# Reshaping a nanobody against a PepSY-like protein

The target was the PepSY-like beta-lactamase inhibitor from Sphingobacteriaceae.

Target sequence: MKTYILAAAALLTFTGISTVKAAETKTPLTLTISADSTQKVPVKLEELPAPVTATLKADAYKDWTATTAFLVTAADKSQYYQIDVKKGTEKAFIKINKDGVVVQ

Starting nanobody, numbered sequentially: QVQLVESGGGLVQPGGSLRLSCAASGFTFSSYNMNWYRQVPGQGLEWVTSINVVGNTAYADSVKGRFTVSRDNPKSTVSLQMNSLKPEDTGVYYCMASGPFNNRDYHWGQGTQVTVSS

Predicted starting complex, target first:
């Protein structure tokens, strides 16, 4: 039996400079104004994208109830939803993008 | 015992295609999100693509439009069709199964080598 735990280290491989469109001139100055920090903004559960809601209806989640949700903007400017869920006294969370794909 | 076994790697010329497969056993495949990662020489591990429990997909910008992930739950397999391959795609490709919740259950395969070279 082999167990690999690479997810924590591997998830930092994102390197997307999403907003810079190859402005060859003075691109470094354009980047100096960014305050790249993780931002969380509460969102209503009924405002979650349809692909997210459909994913949460899958059998894997059927016994769990969503309690709170946030729209998270990560340091690399990627966005995902964090959805907190519970089953009785058990708690868990899901990071899931607008297309319903669980992200790390 | 949990197993993920990748196959389909090899040597291919730039512009060529390969199809990777990952055979899973020892867990309820349909309840897991499936992921492909790659280790590119000189770089850390890089996320490539994911397919969730209902079949929704996401791709890294570097592979969008060239790679297609799919899953076959009855056969417990996930596949990666790689088209228009570039030398930058060279690396070891790993299949990874992640449980439905972040902070739980991750299983990794052993990897399969993809080499894109003249």
């Amino acid at each position: 039996m082999k167990t690999y735990i690479l997810a924590a280290a591997a998830l930092l491989t994102f390197t997307g400079i999403s907003t810079v469109k190859a402005a060859e001139t003075k691109t470094p100055l354009t980047l100096t104004i960014s305050a790249d920090s993780t931002q969380k903004v509460p969102v209503k559960l009924e405002e979650l994208p349809a692909p997210v809601t459909a994913t949460l209806k899958a059998d894997a989640y059927k016994d769990w109830t969503a309690t709170t949700a946030f729209l998270v903007t990560a340091a690399d400017k990627s966005q995902y939803y964090q959805i907190d869920v519970k089953k009785g006294t058990e708690k868990a969370f899901i990071k899931i993008n607008k297309d319903g794909v669980v992200v790390q | 015992q949990v197993q993920l076994v990748e196959s389909g790697g090899g040597l291919v010329q730039p512009g060529g295609s390969l199809r990777l497969s990952c055979a899973a056993s020892g867990f309820t495949f349909s309840s897991y999100n499936m992921n492909w990662y790659r280790q590119v020489p000189g770089q850390g591990l890089e996320w490539v693509t994911s397919i969730n429990v209902v079949g929704n997909t996401a791709y890294a910008d570097s592979v969008k439009g060239r790679f297609t992930v799919s899953r076959d739950n009855p056969k417990s397999t996930v596949s990666l069709q790689m088209n228009s391959l570039k030398p930058e795609d060279t690396g070891v490709y790993y299949c990874m199964a992640s449980g439905p919740f972040n902070n739980r259950d991750y299983h990794w395969g052993q990897g399969t080598q993809v080499t894109v070279s003249s």

All structures, and the effect of each sequence change, were predicted computationally rather than measured.

## 1. N33I and N102L

N33I and N102L, placed in the starting design, shifted predicted binding sharply for the worse. In CDR1, Asn33 had rested against target Val102. In CDR3, Asn102 had paired backbones with target Phe93 and hydrogen-bonded to the backbones of Lys95 and Val103. Neither new side chain can form hydrogen bonds, a possible cause, but no reliable pose emerged.

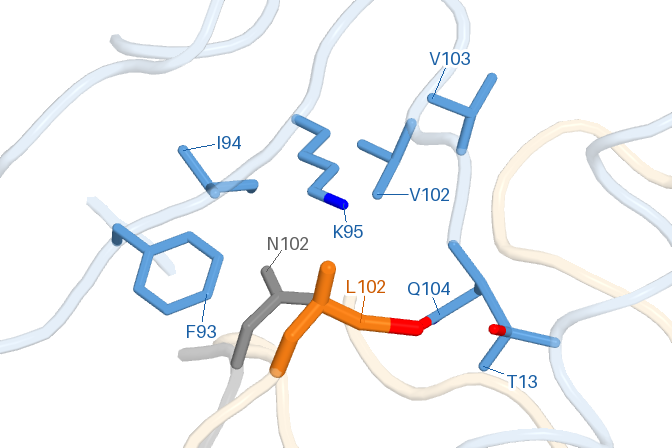
N102L near target Phe93, Lys95 and Val103, with the old side chain gray, the new one orange and target residues blue. Dashes in these pictures mark polar contacts in a single prediction; the text follows the consensus of the predictions, so the two can differ.

## 2. A58M and M96L

The mutant carrying A58M and M96L was predicted to bind far less well than the current lead. The binder's Ala58, in CDR2, had touched target Val101, while its Met96 had no stable contact. Methionine may have crowded a spot suited to alanine, though the model could not place this mutant with confidence.

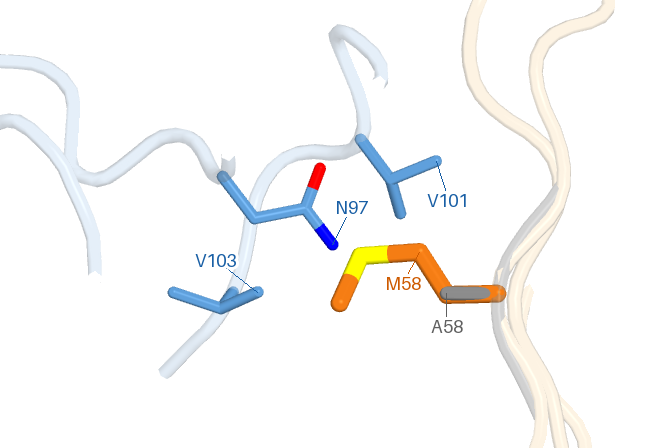
A58M overlaid on the earlier pose, beside target Asn97, Val101 and Val103.

## 3. F101W and N103I

When F101W and N103I were introduced into CDR3, the modelled complex was much weaker. Phe101 had nestled among target Tyr61, Trp64, Val85, Ala92 and Ile94, and Asn103 had lain against target Phe93. Tryptophan may be too large for that hydrophobic pocket, but there was no dependable pose to check.

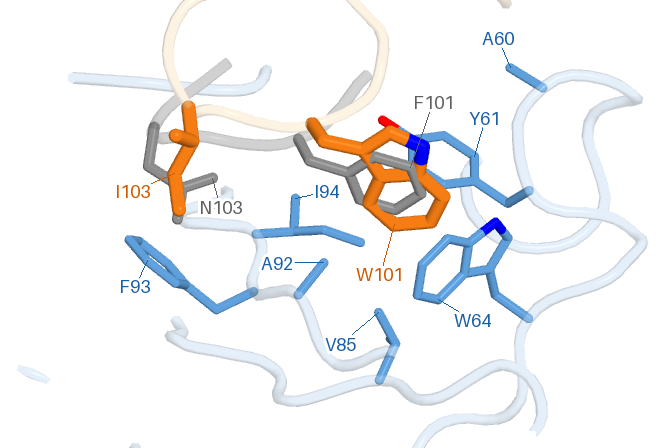
F101W and N103I overlaid on the earlier pose, near target Tyr61, Trp64, Phe93 and Ile94.

## 4. S50K and R104E

The S50K and R104E mutant lost much of its predicted affinity. Ser50 in CDR2 had only grazed target Val101, and Arg104 in CDR3 had hydrogen-bonded to the backbone of target Lys91. Glutamate cannot donate such a bond, and lysine needs more room than serine. With the pose unresolved, either could have been responsible.

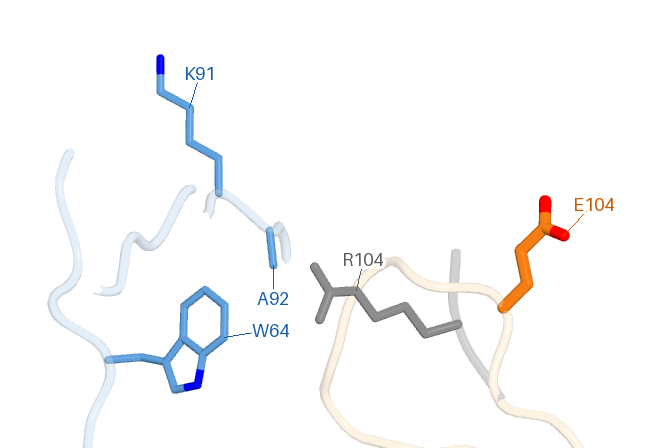
R104E overlaid on the earlier pose, near target Trp64, Lys91 and Ala92.

## 5. V54L and Y106W

Together, V54L and Y106W greatly strengthened the predicted interaction. Val54 in CDR2 had touched only target Thr55, whereas the longer leucine also reached target Ala54 and Ala58. In CDR3, Trp106 preserved the tyrosine's hydrogen bond to target Gln104. Broader packing along the target's helix plausibly helped, although the substitutions were not tested separately. This mutant became the current lead.

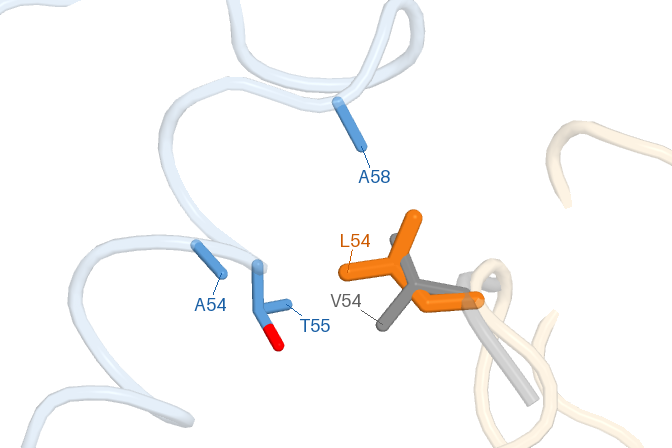
V54L beside target Ala54, Thr55 and Ala58.

## 6. N56T and P100V

N56T and P100V were evaluated together, and the prediction was strongly unfavorable. Asn56 in CDR2 had hydrogen-bonded to the backbone of target Asp99; threonine leaned on target Val101 instead. Val100 in CDR3 kept proline's contacts with target Ala60 and Tyr61. The binder shifted, and its Leu54 left target Thr55, suggesting that CDR2 had lost an anchor.

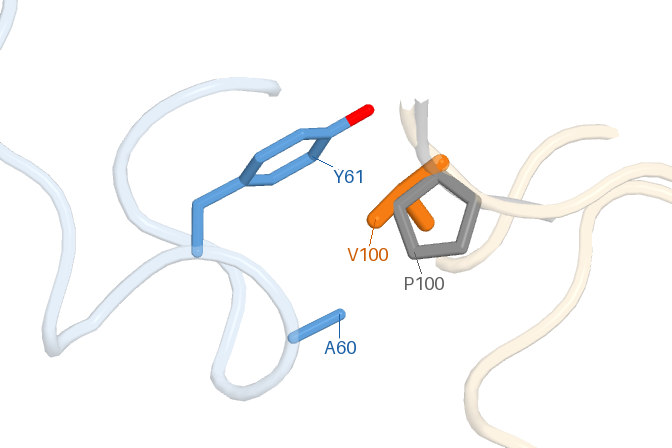
P100V beside target Ala60 and Tyr61.

## 7. S31E and N56K

Placing S31E and N56K in the current lead lowered predicted binding. Glu31 in CDR1 settled against target Ala60, which serine had only brushed. Lys56, however, lost the bond to target Asp99 and scarcely reached that residue, despite their opposite charges. Again the pose moved and Leu54 lost target Thr55.

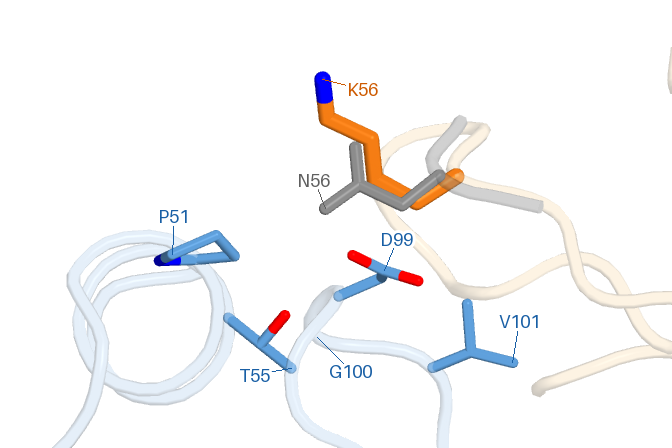
N56K near target Asp99, Gly100 and Val101.

## 8. N56K and P100L

Carrying N56K and P100L, the binder fell far short of the current lead in predicted binding. Leu100 retained proline's packing on target Ala60 and Tyr61 and its backbone bond to the latter. Lys56 again gave up the bond to target Asp99, and Leu54 lost target Thr55. The repetition suggested that Asn56 helps seat CDR2.

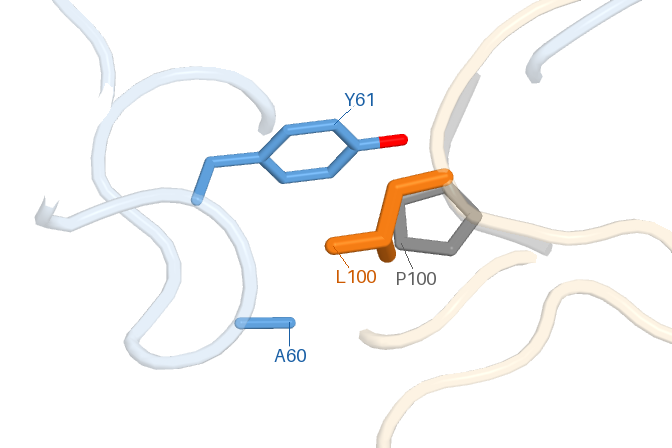
P100L beside target Ala60 and Tyr61.

## 9. L54V and N56D

With L54V and N56D, the computed complex was far weaker, and no trustworthy pose was found. Valine has less reach along the target's helix than leucine. Aspartate matches asparagine in size, but its side chain cannot donate a hydrogen bond and might be repelled by target Asp99.

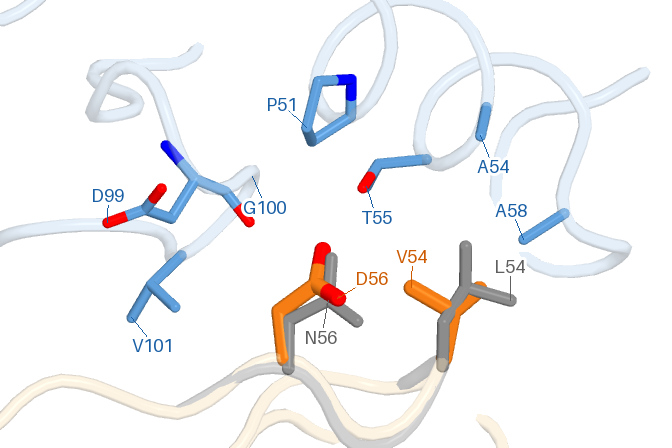
L54V and N56D overlaid on the earlier pose, near target Ala54, Thr55, Ala58 and Asp99.

## 10. N33Q and S98Q

The N33Q and S98Q mutant gained predicted affinity. Gln33 kept its packing on target Val102 and added a hydrogen bond to that residue's backbone. Gln98 in CDR3 maintained serine's bond to target Gln104 while also touching target Val102. Longer polar side chains apparently suited this stretch, even though the binder moved and Leu54 lost target Ala58. Both substitutions joined the current lead.

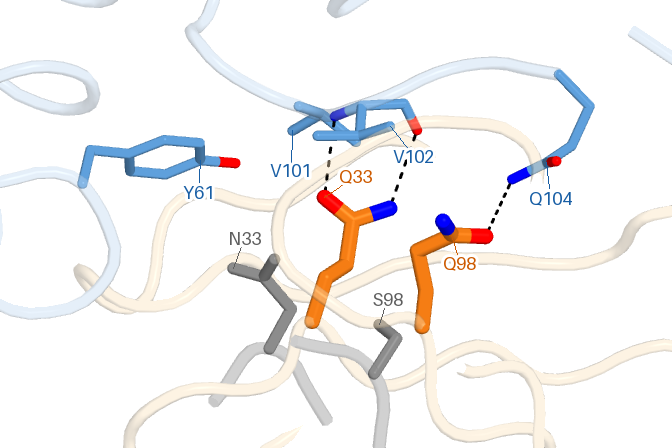
N33Q and S98Q near target Val102 and Gln104.

## 11. Q33N and L54V

The reversions Q33N and L54V markedly weakened the predicted interaction. Asn33 still touched target Val102 but no longer bonded to its backbone, and Val54 kept target Thr55 but lost Ala54. Each side chain was one carbon shorter, so reach probably mattered at one or both sites.

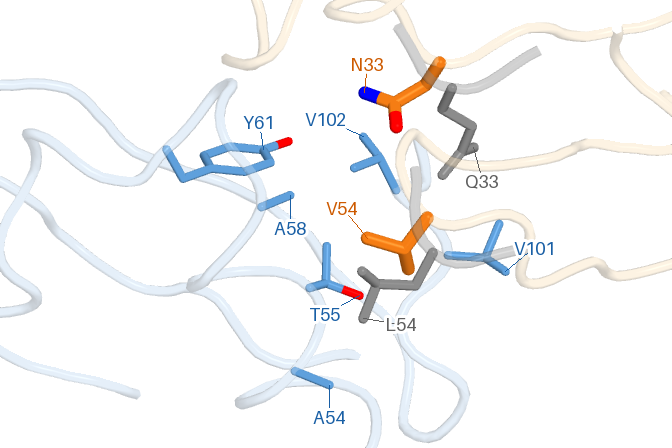
Q33N and L54V near target Ala54, Thr55 and Val102.

## 12. S31Y and N103G

For S31Y and N103G, the computed verdict was favorable. Where Ser31 had skimmed target Ala60, the tyrosine lay against both Asp59 and Ala60, with some movement of the binder. Gly103, like the asparagine in the current lead, hardly met target Phe93. The ring's added surface may explain the gain, though glycine could also have relaxed CDR3. Both were carried forward.

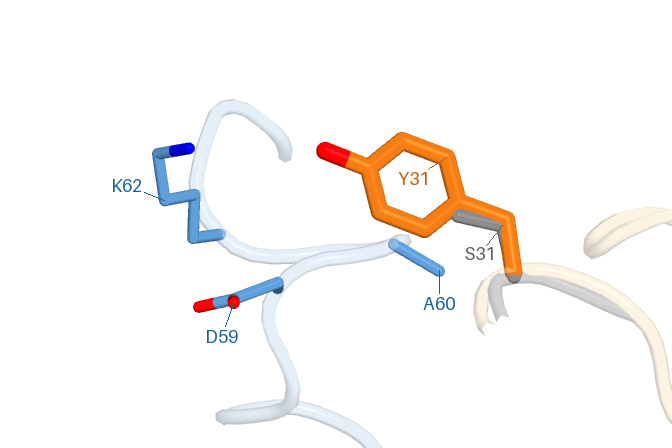
S31Y near target Asp59, Ala60 and Lys62, with the old binder overlaid on the new pose.

## 13. P100V and F101I

P100V and F101I left predicted binding about where it was, and the current lead stayed. Val100 kept its packing but lost the backbone bond to target Tyr61. Ile101 held target Trp64, Ala92 and Ile94 but not Tyr61 or Val85, and Arg104 lost its bond to target Lys91. The contacts did not explain why these losses were tolerated.

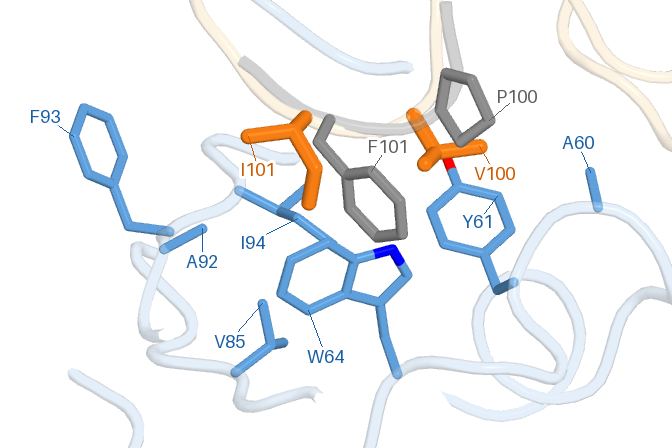
P100V and F101I near target Tyr61, Trp64 and Ile94, with the old binder overlaid on the new pose.

## 14. A58W and P100M

The mutant bearing A58W and P100M trailed the current lead badly in predicted binding. Trp58 extended alanine's contact with target Val101 to Asn97 and Val103, Met100 kept proline's contacts, and Leu54 regained target Ala58. These contacts did not account for the decline: touching more of the target was no guarantee of improvement.

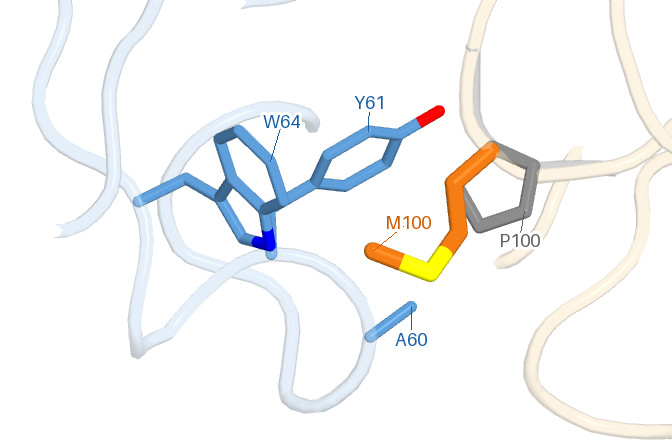
P100M near target Ala60, Tyr61 and Trp64.

## 15. Q33L and L54F

Once Q33L and L54F were introduced, the modelled complex was considerably weaker. The binder adopted a different pose, in which neither new residue touched the target consistently. Leucine cannot reproduce glutamine's bond to target Val102, and phenylalanine may have been too bulky beside target Ala54 and Thr55.

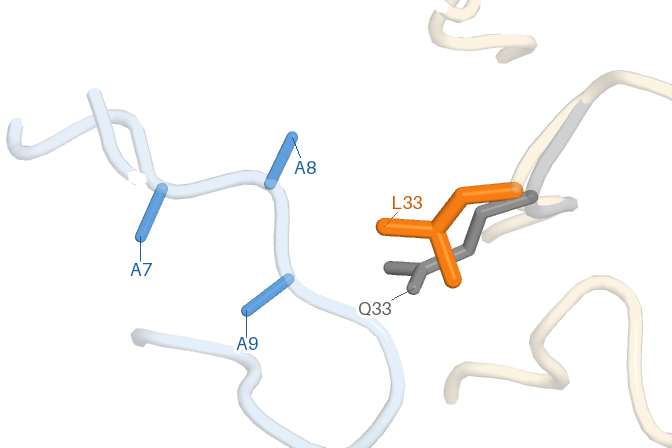
Q33L near target Ala7, Ala8 and Ala9, with the old binder overlaid on the new pose.

## 16. F101Y and N102D

The F101Y and N102D mutant lost substantial predicted affinity. Tyr101 stayed in the pocket and bonded to the backbone of target Tyr61, though it lost Ala92. Asp102 surrendered all of asparagine's hydrogen bonds and only grazed target Phe93. As the pose shifted, Pro100 and Arg104 lost their bonds too. A charged side chain probably suited this strand edge poorly.

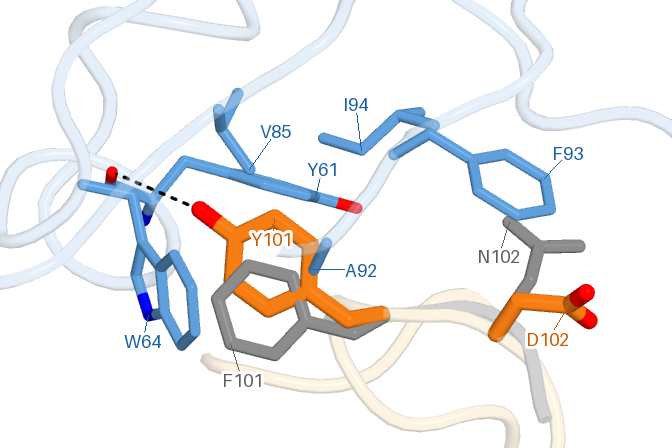
F101Y and N102D near target Tyr61, Phe93 and Ile94, with the old binder overlaid on the new pose.

## 17. N56Y and N102M

N56Y with N102M severely weakened the predicted interaction. Tyr56 traded the bond to target Asp99 for packing on target Pro51. Met102 kept the backbone pairing with target Phe93 and reached Gln104, but lost the bonds to Lys95 and Val103. Leu54 regained target Ala58, while Asn52 lost target Val101 and Arg104 lost target Lys91. Extra packing seemingly could not replace the hydrogen bonds.

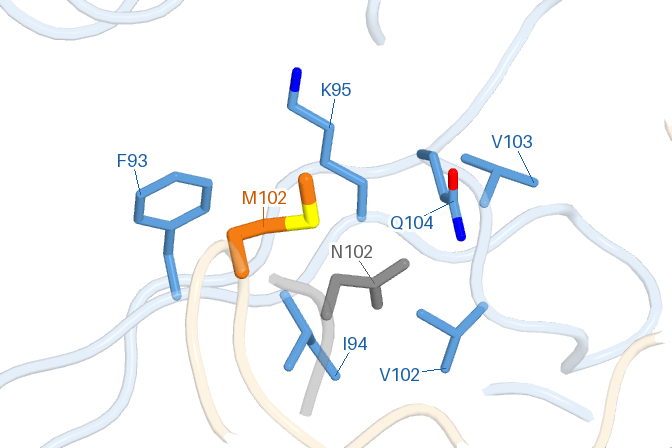
N102M near target Phe93, Lys95, Val103 and Gln104.

## 18. Q33Y and N102I

Q33Y and N102I were assessed together, and the prediction was deeply unfavorable, with no convincing pose. Both removed amides that had bonded to the target's backbone: Gln33 at target Val102, and Asn102 at target Lys95 and Val103. A large ring and a branched hydrocarbon were probably poor stand-ins.

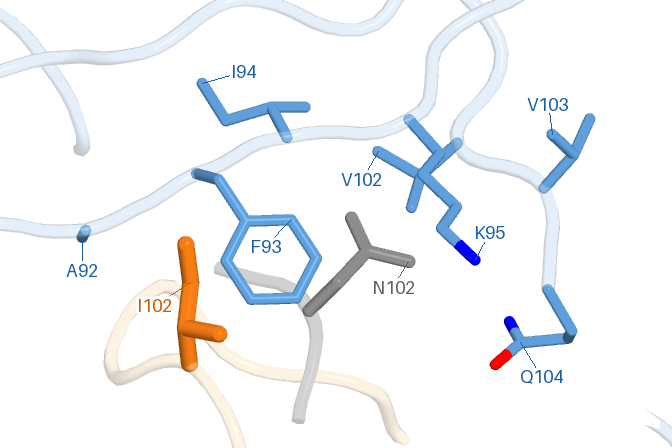
N102I overlaid on the earlier pose, near target Phe93, Lys95 and Val103.

## What the predictions favor

The best design was mutant 12, carrying S31Y, N33Q, V54L, S98Q, N103G and Y106W. It had a confidently modelled interface and was predicted to bind far better than the start.

Its sequence: QVQLVESGGGLVQPGGSLRLSCAASGFTFSYYQMNWYRQVPGQGLEWVTSINVLGNTAYADSVKGRFTVSRDNPKSTVSLQMNSLKPEDTGVYYCMAQGPFNGRDWHWGQGTQVTVSS

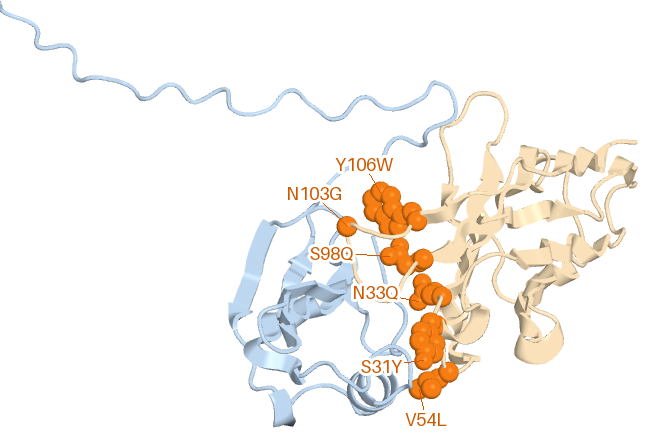
The whole final complex, with the target pale blue, the binder pale orange and the side chains that differ from the start as orange spheres.

Because substitutions came in pairs, preferences at single positions remain inferences. The predictions favor binder amides that bond to the target's backbone: Gln33 to Val102, Asn52 to Gly100, Asn56 to Asp99, and Asn102 to Lys95 and Val103. Gln98 adds a bond to target Gln104, and Arg104 one to target Lys91.

For packing, they favor Tyr31 against target Asp59 and Ala60, Leu54 on the target's helix, and a small residue at binder position 58 beside target Val101. Pro100 and Phe101 fit the hydrophobic patch around target Tyr61 and Trp64, where a valine and isoleucine pair was also tolerated.

Above all, the predictions argue against replacing the binder's Asn56 or Asn102, since every mutant that did so fared worse. They also discourage shortening its Gln33 and Leu54 together, adding bulk at its position 58, and trading hydrogen bonds to the target's backbone for hydrophobic surface.